The starting design is a 69-residue minibinder directed at an aminopeptidase P family N-terminal domain-containing protein from Staphylococcus. The target sequence may represent just one domain of that protein.

Target: MKNRLQKIRTLLQDKHLDGLTVLSDFNRRYLSGFTGTSGALIITQDKALLITDFRYTDQAQQQATEFEVILQKGDLFSALTEQFKTLNLQNIGFEGHLVAYDSFLKLNQGRHDLRNL

Starting design: SEDEDEDEDEVHLYLIILRLNIDGVPFTLFVLAEGPFSRAELEAAAEELIRLFAPDGDPDDRYTIRRLN

The predicted pose of the binder on its target:
Amino acid sequence: MKNRLQKIRTLLQDKHLDGLTVLSDFNRRYLSGFTGTSGALIITQDKALLITDFRYTDQAQQQATEFEVILQKGDLFSALTEQFKTLNLQNIGFEGHLVAYDSFLKLNQGRHDLRNL
Amino acid sequence: SEDEDEDEDEVHLYLIILRLNIDGVPFTLFVLAEGPFSRAELEAAAEELIRLFAPDGDPDDRYTIRRLN
Repeated sequence: MKNRLQKIRTLLQDKHLDGLTVLSDFNRRYLSGFTGTSGALIITQDKALLITDFRYTDQAQQQATEFEVILQKGDLFSALTEQFKTLNLQNIGFEGHLVAYDSFLKLNQGRHDLRNL
Repeated sequence: SEDEDEDEDEVHLYLIILRLNIDGVPFTLFVLAEGPFSRAELEAAAEELIRLFAPDGDPDDRYTIRRLN
């Protein structure tokens, strides 16, 4: 996991991003070791945060030892923006490929399988 | 093409750039999306992302979409 965080931080520098938000279950587990089903990561040059709700804070603290666990108050997107402000982040990448399919680009289930030949 | 998405069958890499104002604070969010998408689908996704992050609907909230390849 330390090597994985270093790769992300190299990407942030290369892309001139202040931080990366990770929303997918797969990459949240891959980067943090947290196996819970709710939460998000924020990774900056010097911070690694895991935002989750009250059900998972103890589990997250035990599993995601490289991450500071933040209790989510309210909805996840409001909690993310609060952290963006606290950390003074302005240019923020998202794990767009998986996040877009799982959270934001679910819209074309009928099209991803439709090749009209 | 009667505005059907047949020309969008190829897989492309897209960058959705959201410029948001949340509680008076500006943010720029960069979302990478890969897949066969029409322009309309990408716009709908960008609008949904704005609704999720900035539900109050600031009039200065906007997006741009670029194809990277």

All structures and binding outcomes here are computed predictions, with no laboratory measurement behind them.

The binder lays its second strand alongside the target's strand at N91 to E95. Backbone hydrogen bonds join binder T28 to target Q90 and I92, binder F30 to target I92 and F94, and binder L32 to target H97. The binder's helix covers a neighbouring hydrophobic surface, with F53 against target F77, L80, F84 and F94, L52 against target F77, and L49 against target F104. Binder D23 forms a salt bridge with target K85.

Each design below is made from, and compared with, the best one so far, called the parent.

## Design 1: E48F

The E48F edit is predicted to reduce binding relative to the parent. In the binder's helix, E48 only grazes target F104. A phenylalanine might be expected to pair well with that ring, but the variant cannot be placed on the target with confidence, so its contacts offer no explanation.

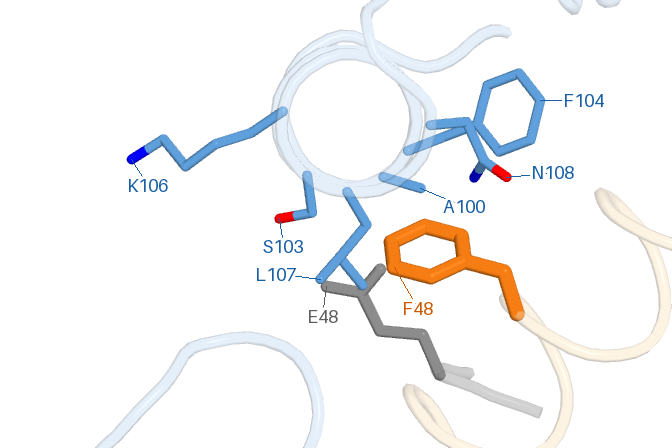
E48F is shown with target residues including F104 and L107, with the old side chain gray, the new one orange and the target's residues blue. In every panel, a dashed line is a polar contact in that particular model; the description keeps to bonds found in a majority of the models.

## Design 2: D5N/S38A

The predicted affinity of D5N/S38A roughly equals that of the parent. Both positions lie in binder loops, and neither makes lasting contact with the target before or after. The binder settles somewhat differently, but losing this charge and this hydroxyl together appears to matter little. The parent is kept.

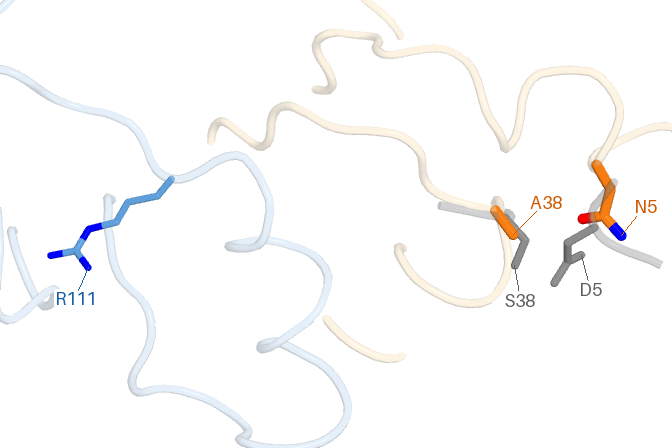
D5N/S38A is shown with target R111.

## Design 3: F37I

Against the parent, F37I likely ties on predicted binding. The ring of F37, in a binder loop, rests on target Y101 and L105. Isoleucine keeps neither contact, and the binder repositions. Since this costs nothing evident, the ring's contacts are probably dispensable. The edit is not carried forward.

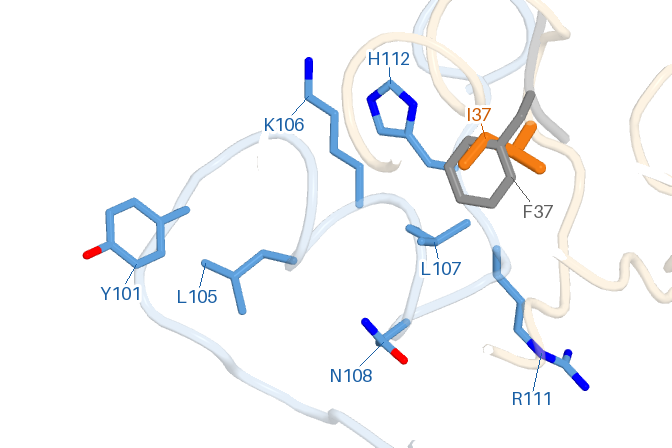
F37I is shown with target residues including Y101 and L105.

## Design 4: G35V

In the model, the G35V variant seems to bind much less strongly than the parent. G35, in the binder's second strand, lightly brushes target Y101, and with valine there the complex has no reliable arrangement. Glycine fits tight spaces and adopts backbone angles that a branched residue cannot, so either crowding or strain could be responsible.

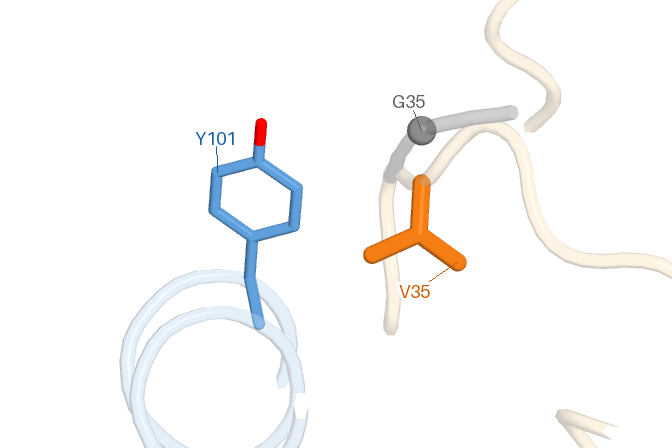
G35V is shown with target Y101.

## Design 5: E48W

E48W is expected to lower affinity for the target. As in design 1, an aromatic side chain replaces the glutamate's faint contact with target F104, and the binder's placement becomes uncertain. Two similar results suggest that this helix position is poorly suited to a bulky ring.

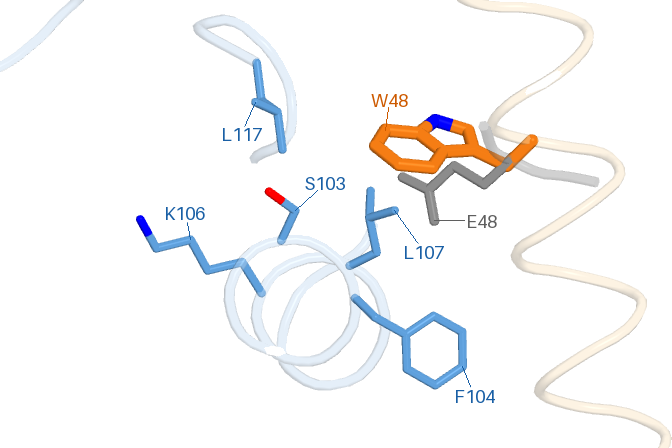
E48W is shown with target residues including F104 and L107.

## Design 6: F30L

For F30L, predicted affinity is far lower than the parent's. Binder F30 lies against target L17 and N91 while its backbone bonds to target I92 and F94. Leucine could in principle make the same backbone bonds, yet no dependable complex emerges. Hydrophobicity alone appears insufficient here, and the broad, flat ring may help hold the paired strands in place.

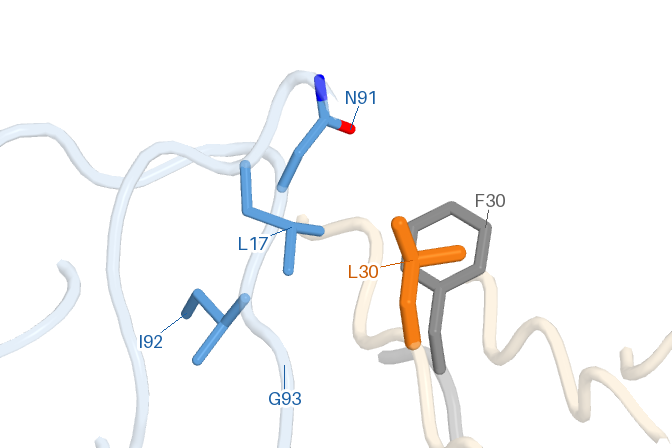
F30L is shown with target L17, N91, I92 and G93.

## Design 7: E34K/L52F

Together, E34K/L52F sharply reduce predicted binding. In the parent, strand residue E34 just reaches target H97 and Y101, and helix residue L52 leans on target F77. The variant finds no convincing position on the target. One edit reverses a charge and the other adds bulk, and this design cannot tell their effects apart.

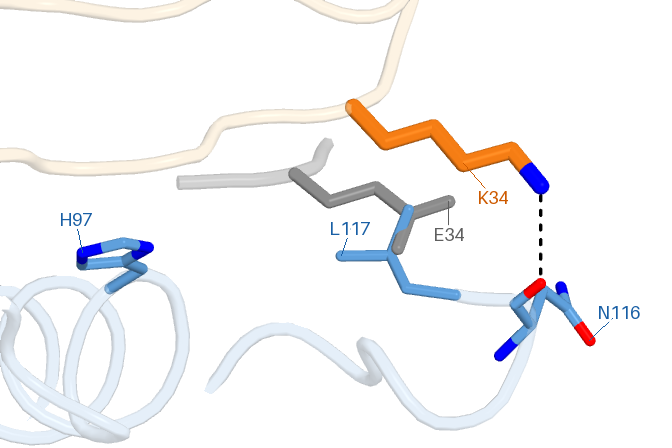
The E34K edit is shown with target H97, N116 and L117.

## Design 8: L32N

The computed affinity of L32N is about level with the parent's. Binder L32 contributes a backbone hydrogen bond to target H97, whereas asparagine instead sits against target G96. Because a small polar residue can stand in, the leucine side chain probably adds little at this point on the strand. The parent is unchanged.

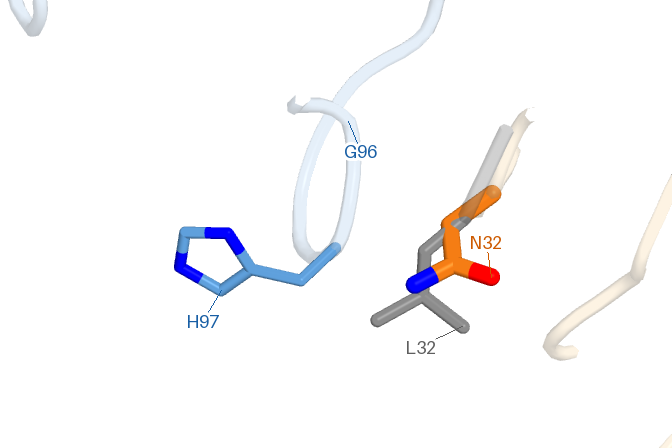
L32N is shown with target G96 and H97.

## Design 9: L49F/L52F

Against the parent, L49F/L52F likely loses on binding, by a wide predicted margin. These leucines of the binder's helix meet target F104 and F77, respectively. With both enlarged, the docking is no longer well defined, perhaps because the rings crowd the space between helix and target. L52F is shared with design 7, which makes it suspect, but neither design isolates it.

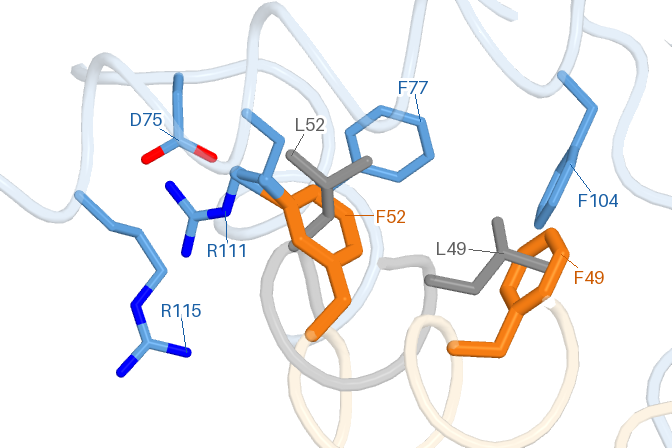
L49F/L52F is shown with target residues including F77 and F104.

## Design 10: T28H

The T28H variant appears, by prediction, to bind less strongly than the parent. Binder T28 pairs through its backbone with target Q90 and I92, and the histidine variant yields no trustworthy complex. Threonine branches close to the backbone and favors an extended strand, so replacing it may loosen this end of the pairing.

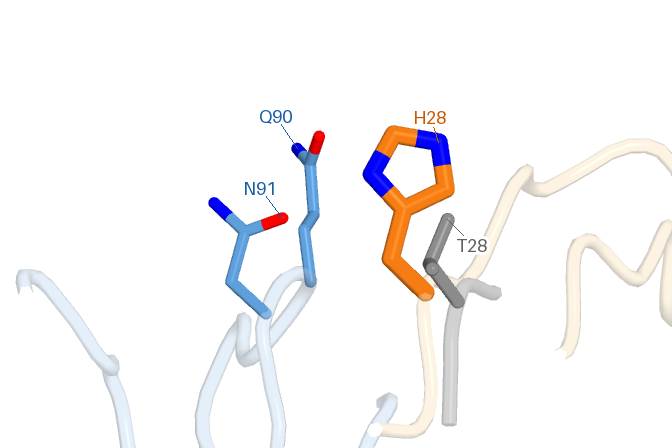
T28H is shown with target Q90 and N91.

## Design 11: D23F/F53R

D23F/F53R is expected to lower affinity greatly. The first edit removes the acidic partner of target K85 from a binder loop. The second puts a charged side chain where a ring nestles among target F77, L80, F84 and F94. No bound arrangement is predicted with confidence. Losing a salt bridge and burying a charge are both plausible causes, and their shares are unknown.

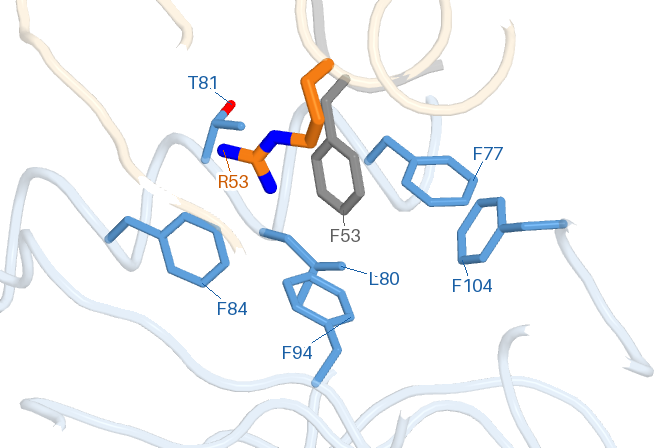
F53R, with the variant laid onto the parent's pose, is shown with target residues including F77, L80, F84 and F94.

## Design 12: F30Y

With F30Y, predicted affinity is higher than the parent's. Tyrosine keeps the contacts with target L17 and N91 and the backbone bonds to target I92 and F94, while the binder as a whole adjusts its seating. Taken with F30L, this suggests that the position needs an aromatic ring. The hydroxyl may suit the partly polar surroundings of N91, but the contacts do not explain the gain. F30Y is carried forward in the new parent.

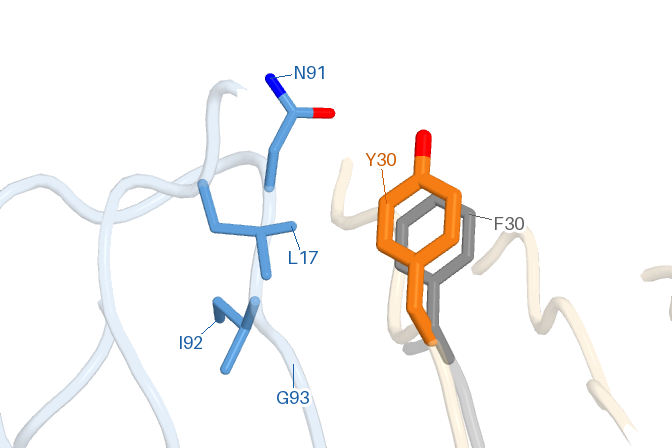
F30Y is shown with target L17, N91, I92 and G93.

## Design 13: E48F

Made in the new parent, E48F again reduces predicted binding. Binder E48 now lies against target V99 and A100. Phenylalanine contacts target L107 instead, the binder moves, and its A45 meets target F104. The ring thus finds a hydrophobic partner, but apparently at the price of a less favorable overall fit. A new contact does not guarantee a better interface.

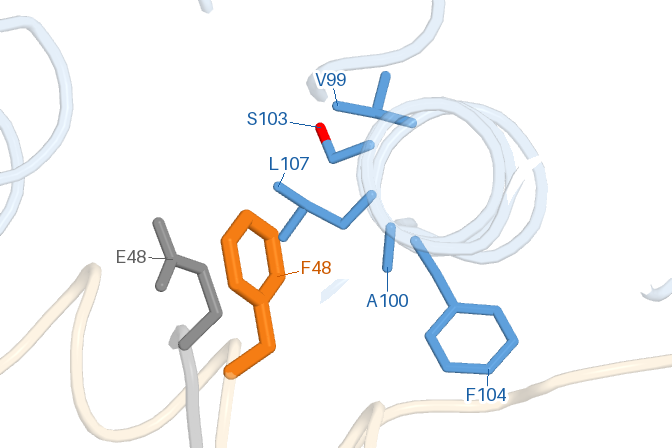
E48F is shown with target residues including V99, A100 and L107.

## Design 14: L29F

The predicted affinity conferred by L29F exceeds that of the parent. L29, in the binder's pairing strand, hardly reaches target I92, whereas phenylalanine engages target F84, I92 and F94 together. Binder F27 also gains contact with target I92, and binder L32 with target L117, although binder F53 loses target F84.

The likely reason is that the ring fills hydrophobic space that leucine leaves open, directly beside the backbone hydrogen bonds. L29F joins F30Y in the parent.

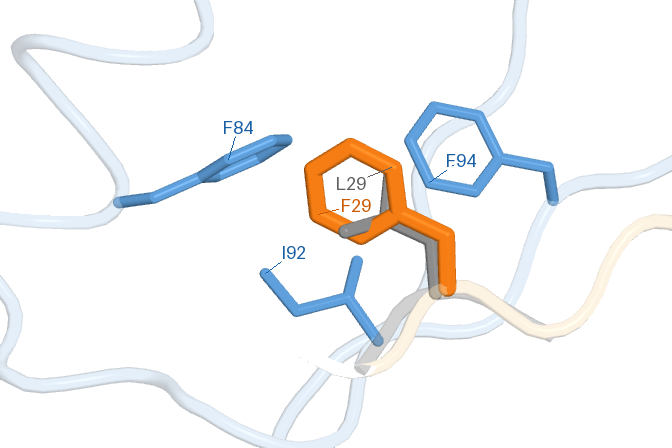
L29F is shown with target F84, I92 and F94.

## Design 15: A45G/L52N

Against the parent, A45G/L52N is a likely tie in predicted binding. Both edits lie in the binder's helix. A45 has no persistent partner in this parent, and glycine only skims target F104. L52 touches target F77 and Y101, of which asparagine retains F77. At least in this combination, position 52 appears not to need a hydrophobic side chain. Neither edit is kept.

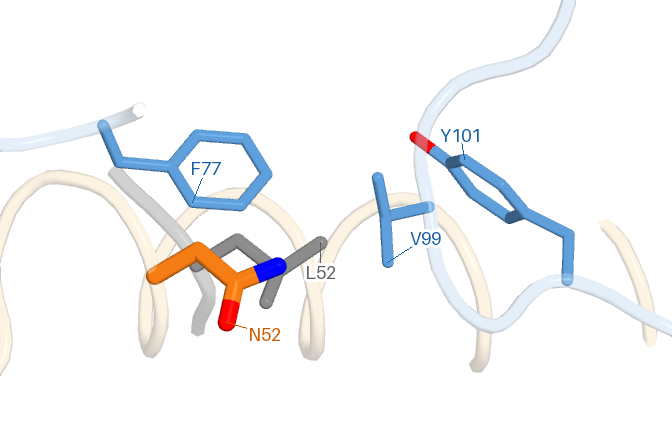
The L52N edit is shown with target F77, V99 and Y101.

## Design 16: F37Y

It seems from the prediction that F37Y binds about as strongly as the parent. Binder F37 now rests on target L107, while tyrosine has no consistent partner. The binder shifts, and its L32 parts from target L117. As with F37I, this loop can apparently give up its contact at little cost. The parent stands.

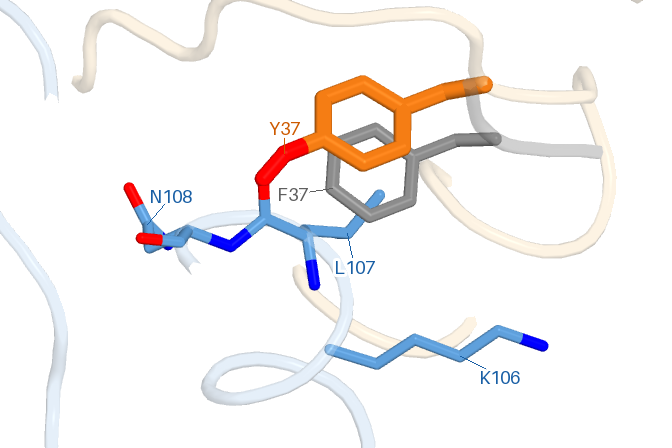
F37Y is shown with target K106, L107 and N108.

## Design 17: F29M/L49I

F29M/L49I is expected to lower affinity substantially. Methionine at binder position 29 still meets target F84 and F94 but loses I92. In the helix, isoleucine turns a marginal contact with target L98 into a fuller one. Binder F53 regains target F84, and binder L32 loses target L117.

A flexible methionine may fill the hydrophobic space less well than a rigid ring, which would fit design 14. However, isoleucine is less favorable in a helix than leucine, so L49I may also contribute.

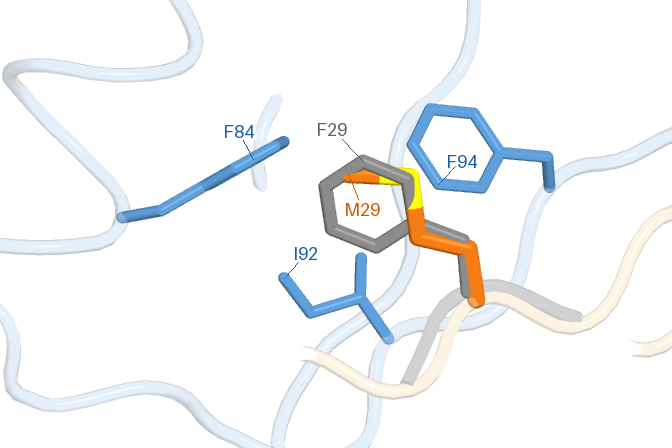
The F29M edit is shown with target F84, I92 and F94.

## Design 18: L32W/N69S

For L32W/N69S, computed affinity is higher than the parent's. Binder L32 touches target L117 and makes a backbone hydrogen bond to target G96. Tryptophan lies instead against target K15 and L17, keeps the G96 bond and adds a backbone bond to target F94. Position 69, at the binder's C-terminus, has no regular contact as either residue.

A broad indole can cover both a leucine and the hydrocarbon stem of a lysine, reach that neither leucine nor asparagine showed here. The contacts therefore point to L32W, although it is not tested alone. Both edits are carried forward.

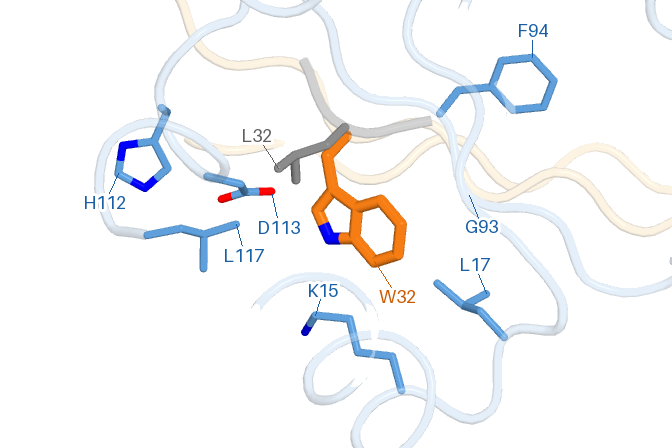
The L32W edit is shown with target residues including K15, L17, F94 and L117.

## Design 19: F29L/F37Y

F29L/F37Y reduces predicted binding relative to the parent. Leucine at binder position 29 gives up target F84 and F94 and keeps only a glancing contact with I92. Binder residue 37 moves from target V99 to L107 as the complex rearranges. Binder F27 trades target I92 for K85, and binder L49 and F53 pick up target F94 and T81, respectively, but binder W32 loses its backbone bond to target G96.

Since F37Y was neutral in an earlier parent, removing the ring at 29 is the more probable cause. Neither edit is kept.

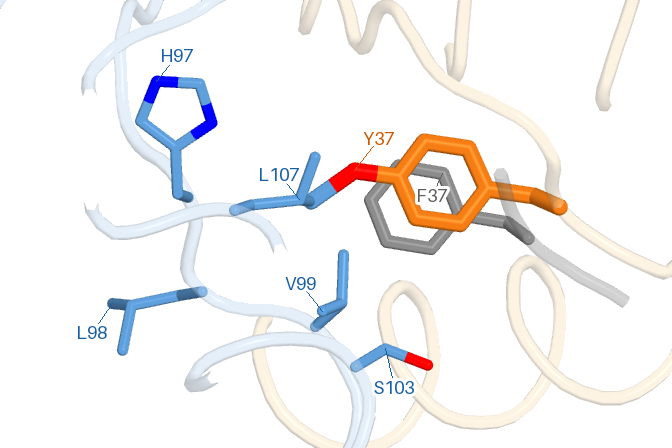
The F37Y edit is shown with target residues including V99 and L107.

## What the target wants

The best design overall is design 18, which carries L29F/F30Y/L32W/N69S. It is predicted to bind far better than the starting design, and its interface is modelled with confidence.

Final design: SEDEDEDEDEVHLYLIILRLNIDGVPFTFYVWAEGPFSRAELEAAAEELIRLFAPDGDPDDRYTIRRLS

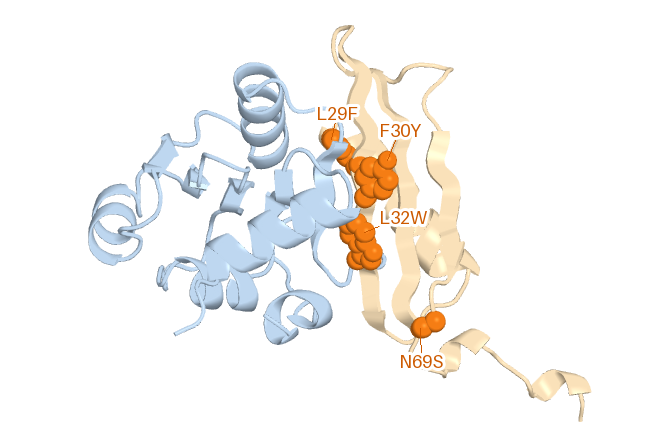
The whole final complex is shown with the target pale blue, the binder pale orange and the side chains that differ from the start as orange spheres.

The predictions favor a binder strand that pairs with the target's backbone at Q90, I92, F94 and G96 and carries aromatic side chains on both faces. On one face, phenylalanine at binder position 29 fits against target F84, I92 and F94, beside binder F27. On the other, tyrosine at 30 covers target L17 and N91, and tryptophan at 32 extends to target K15 and L17. The favored design also retains F53 against target F77, L80, F84 and F94, and the salt bridge from D23 to target K85, although these two are only tested together.

The predictions argue against leucine at binder position 29 or 30, histidine in place of T28, valine in place of G35, and large rings at 48. They also disfavor E34K/L52F, L49F/L52F and F29M/L49I as combinations. Binder position 37 tolerates the substitutions tried singly, and 5 and 38, like 45 and 52, tolerate their paired edits without predicted benefit. Added bulk is favored along the paired strand, at 29 and probably 32, and brings no predicted gain where it is tried on the helix.